Shaping a nanobody against a Pseudonocardiaceae cysteine hydrolase

Target, the cysteine hydrolase: MRTSQSALVVMDYQEAIAAGCPSTPAALKKTVDAITRARAAQVPVILCRVVLRAGGVGVGAGNAMLSAVARSGAFAPGAPTAEFCAGIGTDEAIVVDKRRISAFAGSDLDGVLRSLEVDTVVLAGLYTSGVVLSTLREAADKDLGAVILSDACADPDPDLHDTLMATVFPTQAVVQDVDSWAVALDGSR

Starting binder, a nanobody of 118 residues: QVQLQESGGGLVQPGGSLRLSCAASGSIFNISFMGWYRQVPGKERELVATISVSGRTLFADSARGRFTISRGNAKNTVYLQMNNLKPEDTAVYYCWSFKMGYGVYSTWGQGTQVTVSS

Modelled complex:
Amino acid sequence: MRTSQSALVVMDYQEAIAAGCPSTPAALKKTVDAITRARAAQVPVILCRVVLRAGGVGVGAGNAMLSAVARSGAFAPGAPTAEFCAGIGTDEAIVVDKRRISAFAGSDLDGVLRSLEVDTVVLAGLYTSGVVLSTLREAADKDLGAVILSDACADPDPDLHDTLMATVFPTQAVVQDVDSWAVALDGSR
Amino acid sequence: QVQLQESGGGLVQPGGSLRLSCAASGSIFNISFMGWYRQVPGKERELVATISVSGRTLFADSARGRFTISRGNAKNTVYLQMNNLKPEDTAVYYCWSFKMGYGVYSTWGQGTQVTVSS
Repeated sequence: MRTSQSALVVMDYQEAIAAGCPSTPAALKKTVDAITRARAAQVPVILCRVVLRAGGVGVGAGNAMLSAVARSGAFAPGAPTAEFCAGIGTDEAIVVDKRRISAFAGSDLDGVLRSLEVDTVVLAGLYTSGVVLSTLREAADKDLGAVILSDACADPDPDLHDTLMATVFPTQAVVQDVDSWAVALDGSR
Repeated sequence: QVQLQESGGGLVQPGGSLRLSCAASGSIFNISFMGWYRQVPGKERELVATISVSGRTLFADSARGRFTISRGNAKNTVYLQMNNLKPEDTAVYYCWSFKMGYGVYSTWGQGTQVTVSS
């Protein structure tokens, strides 16, 4: 009998993205706690970040937003704007570079999850209406179970964040705060 | 819209010092990074230094050890202290700012001339 396997997927906790969202300091504190709790329970931690190829290779002109991101240089390899937020520990973490809004699109996340035999993704990220929403939708289309850590996500629009957590995300995920998730995690060991 | 006002450029002898200032105004909420680039006529702009809202800095090799960068109390002003200036530091220095929300917004100042002449 196969037991369920989850991974904590922390998305886009990067300097530039965090600075665009006033709620990030509170969410970052919860995300760091989630990472600590995941490691203590031997749950894999995957850190996803936006890093574009040098010169914006792979970004088509038809994507106006991503084209502007590429031209800014803010997410070029080595850019300080693309560094993980202070406090995100990379020790013993798997790092996945992504190039789109969804953590799956054009990245090796799917392969990493397969190699770890993960059937449930636990999502934390910036912004709730961006990477979290897109990644949840794609995870659902891949028949993955999903948990959203409501207080480890943040969005520049707190009303939009609350709406997604209350109305949209529960149709495809278990929505709970970090403390509730961590208690359930400890009990299942 | 962000507007950048640079000041502090000028003429200095080799070995001297200058302090550049750049103040951001307008829609300054959530400016994430500020910094300085420089341009010598006929060449591309090059990084001199940047500083994040969290205080993390990056310096070009040519500036490391001689220049320091800091943000003011309101985090919408950036200072570049340039010490031990050399003739090769002669350039137009541009303030740069960057913020991200649902989109990306970057802004350049008009530039200030720094001239280091023997």

The site combined target helices, bearing E15, A16, I17, A19, V69 and S72, with loops bearing G73 to F75, P80, T81, Y127 and D155 to D157. Much of it was nonpolar, flanked by acidic side chains. Numbering is sequential along each chain and follows no antibody scheme.

In the starting binder, F33 of CDR1 lay against target E15, A16, P80 and T81. In CDR2, R56 formed salt bridges with target E15 and E83, and L58 met target P80. CDR3 contributed F98, M100, Y102 and V104. All structures and binding outcomes here were computed from models, not measured.

1. The predicted binding verdict for Y102Q, in CDR3, was worse than for the starting design. The tyrosine had rested against target Y127, D155 and P156 and hydrogen bonded to D155, whereas glutamine only grazed P156 and D157. New hydrogen bonds from binder S32 and the M100 backbone apparently could not make up for the ring. The starting design remained the running best.

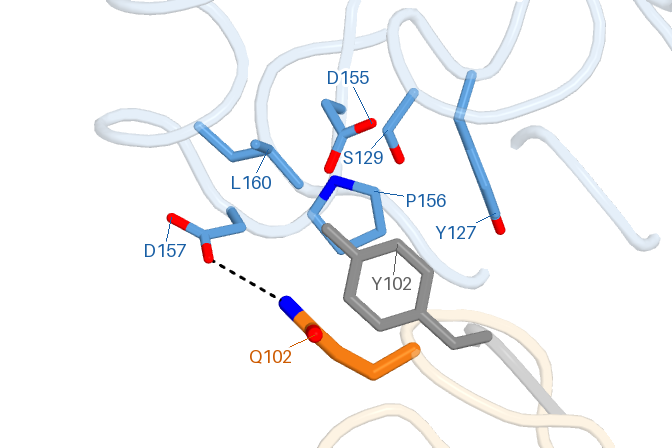
Y102Q is shown with the old side chain in gray, the new one in orange, and target residues including Y127, D155 and P156 in blue. Throughout, dashed lines are the polar contacts of just the one model drawn; some don't hold up in repeat predictions, and the text doesn't count them.

2. In the presence of Y102D, predicted binding appeared greatly diminished, and the change was dropped. The mutant could not be placed reliably on the target. Aspartate removed the ring and would have brought negative charge near target D155 and D157, so repulsion was a plausible added penalty.

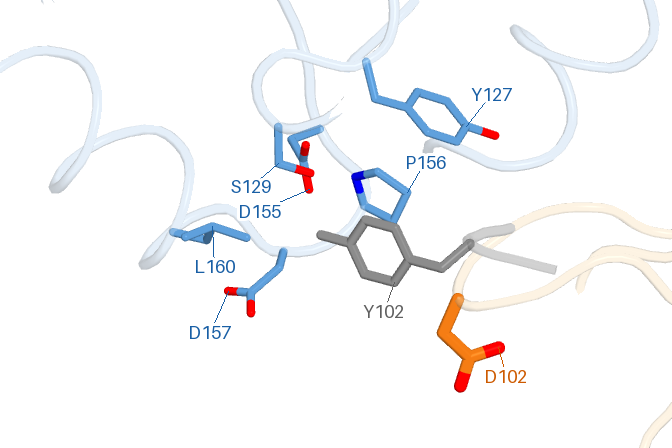
Y102D is shown near target Y127, D155 and D157.

3. With F98P, in CDR3, modelled binding weakened sharply, so F98 stayed. Its ring had covered target A16, S72, A74 and T81, while the mutant had no dependable binding geometry. Proline offers less surface and restricts the backbone, which may have distorted the loop.

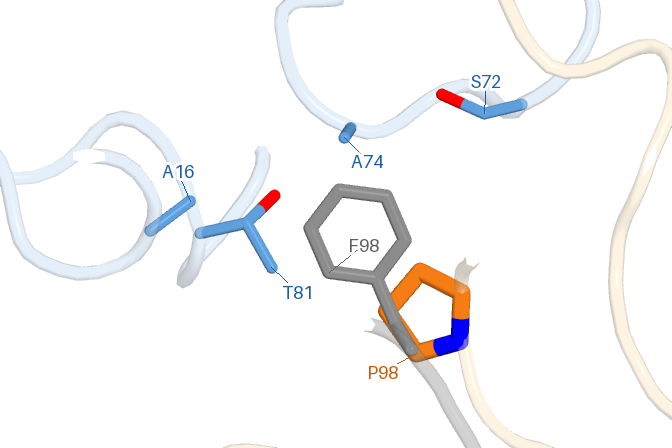
F98P is laid onto the earlier design's pose beside target A16, S72, A74 and T81.

4. Relative to the running best, S106A in CDR3 strengthened the predicted association. Serine had made no lasting contact, but alanine settled against target S72. Binder Y37, in the framework, gained hydrogen bonds to the backbone of target S72 and G73, and binder F33 reached target A19, although binder R56 lost its bridge to target E83. Removing a hydroxyl probably let this face sit closer. S106A was carried forward.

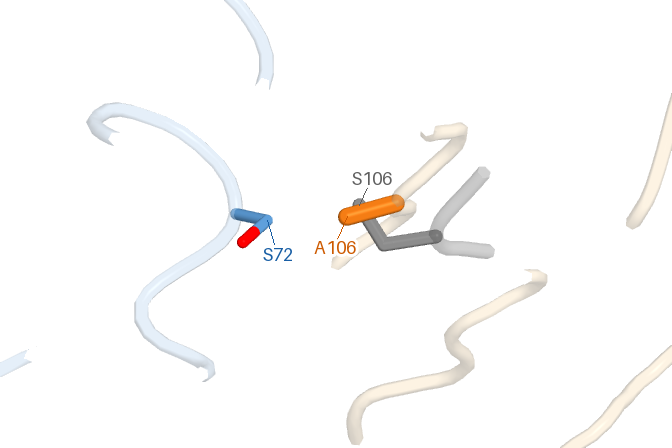
S106A is shown beside target S72.

5. The predicted outcome for F33N, R56E, F98Y and M100W together was a large loss. The binder shifted, with tryptophan reaching new target residues, including V50, L66 and I101. Binder position 33 lost its packing on target E15 and A19, the charge reversal at 56 removed the salt bridge to E15, and Y98 kept only target A74. No single change could be blamed, and none was kept.

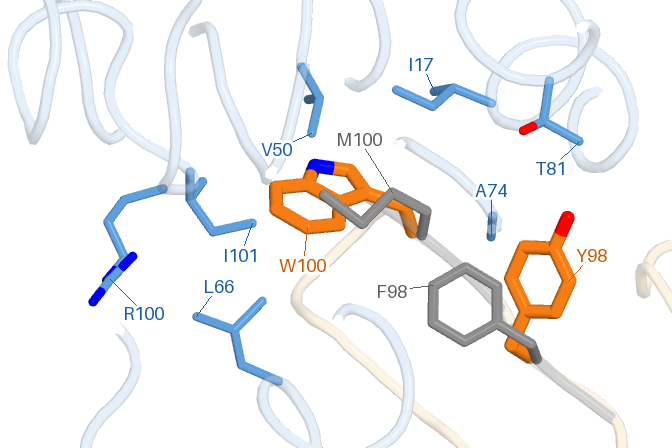
M100W and F98Y are shown near target I17, V50, L66 and A74, with the old binder laid onto the new pose.

6. Together, S32N, F59P, Y102D and A106L were predicted to destabilize the complex severely, and were discarded. No trustworthy arrangement emerged from which to read new contacts. Y102D had been very damaging alone and may have sufficed here, which left the other changes unjudged.

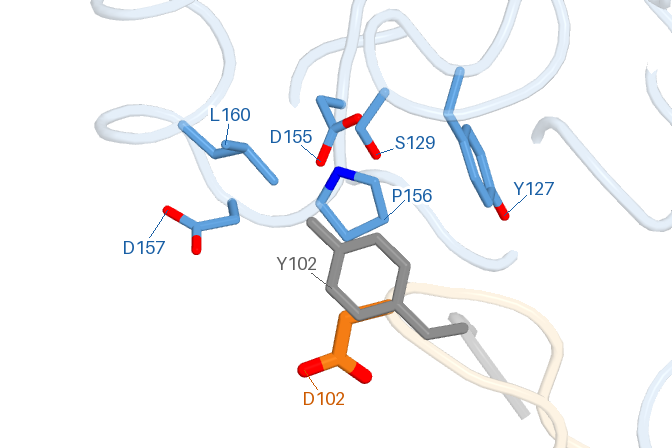
Y102D is shown with target Y127, D155, P156 and D157.

7. For M100L, in CDR3, the computed verdict was much worse binding, and methionine stayed. Leucine kept target I17 and F75 and gained a backbone hydrogen bond to target Y127, but gave up A16 and G20. Binder Y37, L47 and L58 also lost packing. Both side chains are hydrophobic, so the difficulty was probably leucine's shorter, branched shape.

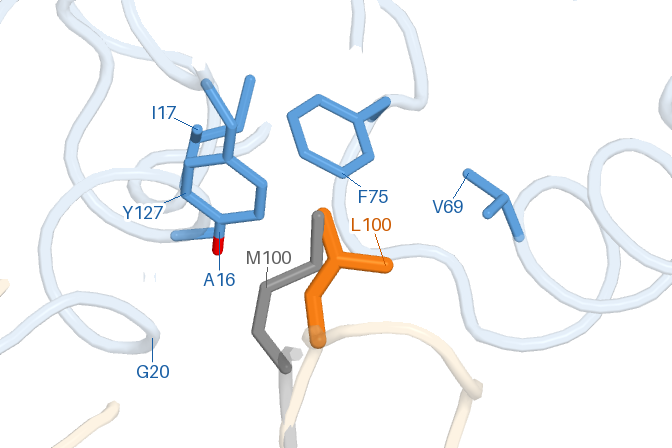
M100L is shown among target A16, I17, G20, F75 and Y127.

8. With I28T in CDR1 and M100F present, predicted binding appeared much diminished. Phenylalanine met target I17, F75 and Y127 but left A16 and G20, and binder Y37 and L47 lost packing on target G73 and T81, respectively. Binder position 28 had no persistent contact before or after, though it might have influenced loop shape. The effects could not be separated, and the mutant was set aside.

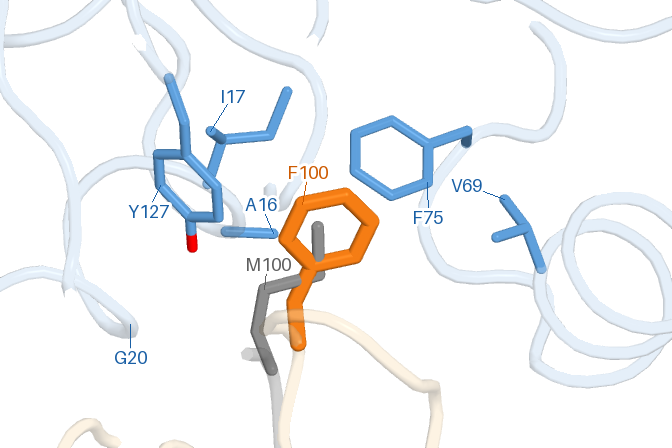
M100F is shown among target I17, F75 and Y127.

9. With S32D, R56K, L58Y and F98V, modelled binding weakened greatly. The binder moved, and its Y58 lay along target G78, A79 and P80. Lysine merely brushed target E15 where arginine had formed a salt bridge, valine kept none of the contacts of F98, and D32, like serine, hardly reached target A19. Losing both the ring and the bridge probably mattered, and the running best stood.

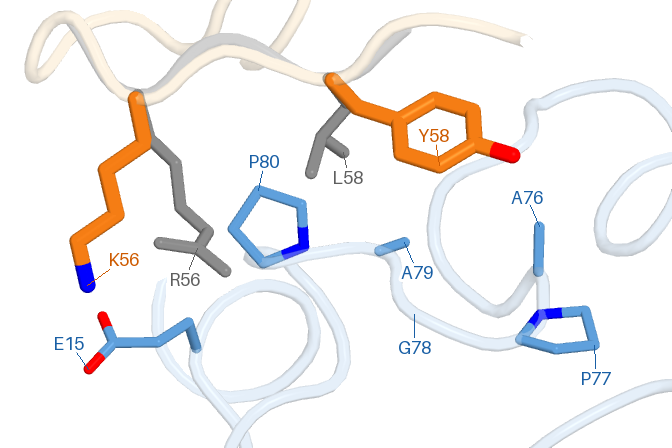
L58Y and R56K are shown near target E15, G78, A79 and P80, with the old binder laid onto the new pose.

10. Relative to the running best, L58K in CDR2 left the predicted association about the same. Leucine had touched target E15, P80 and T81. Lysine kept P80 and added a salt bridge to target E83, while binder Y37 and L47 lost some contacts. The new charge pair seemed only to offset those losses, so leucine was retained.

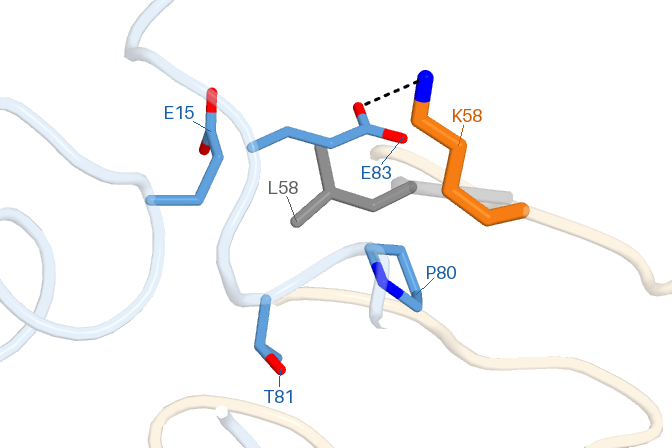
L58K is shown beside target E15, P80, T81 and E83.

11. The computed outcome for S32N in CDR1 with G103L in CDR3 was a gain. Serine had only skimmed target A19, whereas the longer asparagine lay against it and hydrogen bonded to its backbone. Binder position 103 made no stable contact in either form, and binder V104 lost target A68. The contacts pointed to N32, but an effect of L103 on loop flexibility could not be excluded. Both changes were carried forward.

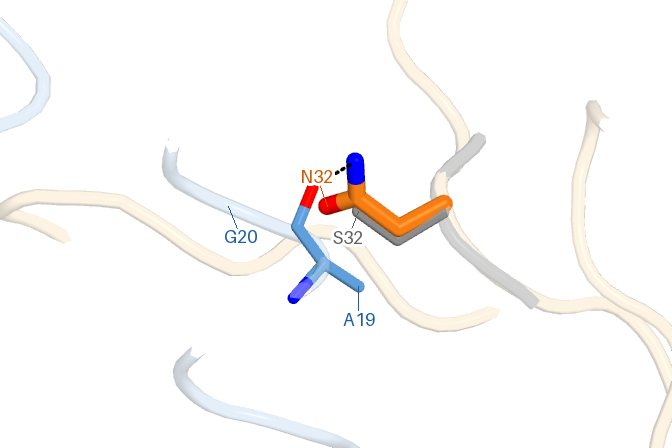
S32N is shown beside target A19 and G20.

12. The combination of N32L, F33S, L58P and F98Y was predicted to destabilize the complex greatly, and was rejected. The mutant's position on the target was too uncertain to interpret. Chemically, it had lost a hydrogen-bonding amide and an aromatic ring that both faced target A19, and proline may have strained CDR2.

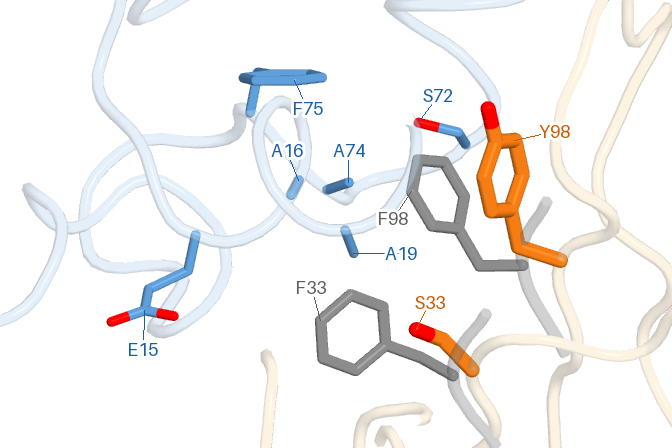
F98Y and F33S are laid onto the earlier design's pose near target A16, A19, S72 and A74.

13. For M34L, S54E, G55D and M100F, the predicted verdict was improved binding, and all four entered the running best. Binder positions 34, 54 and 55 had no sustained target contact before or after. F100 kept target I17, F75 and Y127 while releasing A16 and G20. Binder F33 gained target A16 as F98 lost it, binder V104 regained target A68, and binder N32 lost its hydrogen bond. These exchanges did not clearly explain the gain. M100F had also appeared in the much poorer mutant 8, so the accompanying changes probably mattered.

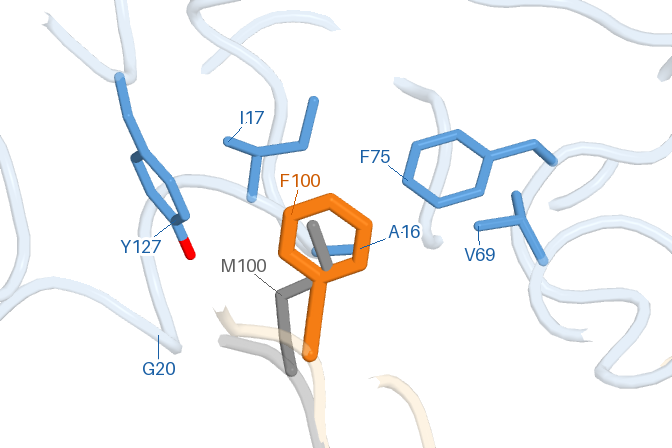
M100F is shown with target A16, I17, G20, F75 and Y127.

14. In the presence of L58I, modelled binding appeared diminished, and leucine stayed. Isoleucine held target E15 and P80 but lost T81. Farther off, binder Y37 lost its hydrogen bond to target S72, and binder Y102 its packing on target Y127. Branching nearer the backbone may have disturbed how the binder sat.

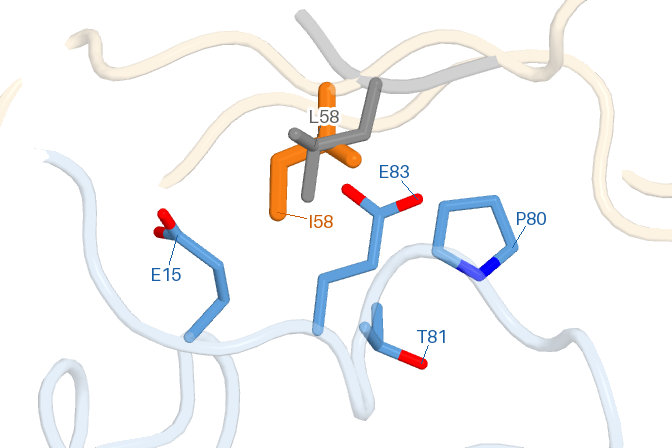
L58I is shown beside target E15, P80 and T81.

15. With F100N and Y102N, predicted binding weakened, and neither was kept. N100 traded the ring's packing for contact with target G20 and hydrogen bonds to target Y127 and the A16 backbone. N102 retained nothing of tyrosine's hold on target Y127 and D155 to D157. Although binder N32 recovered its hydrogen bond, the polar gains apparently did not replace two aromatic surfaces.

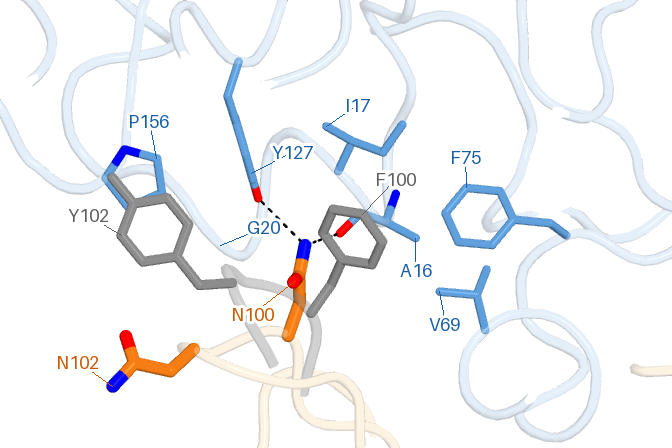
F100N and Y102N are shown near target A16, I17, G20, F75, Y127 and P156.

The overall best was mutant 13, carrying S32N, M34L, S54E, G55D, M100F, G103L and S106A. It was predicted to bind far better than the start, and its interface was modelled with confidence.

Final binder: QVQLQESGGGLVQPGGSLRLSCAASGSIFNINFLGWYRQVPGKERELVATISVEDRTLFADSARGRFTISRGNAKNTVYLQMNNLKPEDTAVYYCWSFKFGYLVYATWGQGTQVTVSS

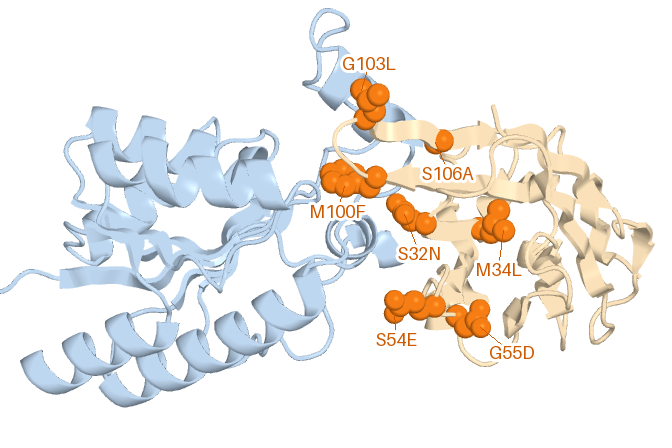
The whole final complex is shown with the target in pale blue, the binder in pale orange, and side chains that differ from the start as orange spheres.

Against this target, the predictions favored an aromatic CDR3. Binder F98 covered target S72 and A74, and binder Y102 combined packing with hydrogen bonds along target D155 to D157. Binder position 100 suited methionine or, in the final sequence context, phenylalanine against target I17 and F75. Alanine at binder 106, the only change to help when tried alone, fitted against target S72, whose backbone bonded to binder Y37 and W96.

Outside CDR3, the favored binder placed N32 and F33 on target A19, paired R56 with target E15, and laid L47 and L58 over target P80 and T81. Lysine was tolerated at 58. The preferences at 32, 33 and 56 were less certain, since those positions changed only in combinations. The predictions argued against glutamine or aspartate at binder 102, proline at 98, and trading aromatic packing for small polar side chains. Even conservative changes, to leucine at 100 or isoleucine at 58, cost predicted binding, suggesting that this site required a matching shape as well as hydrophobicity.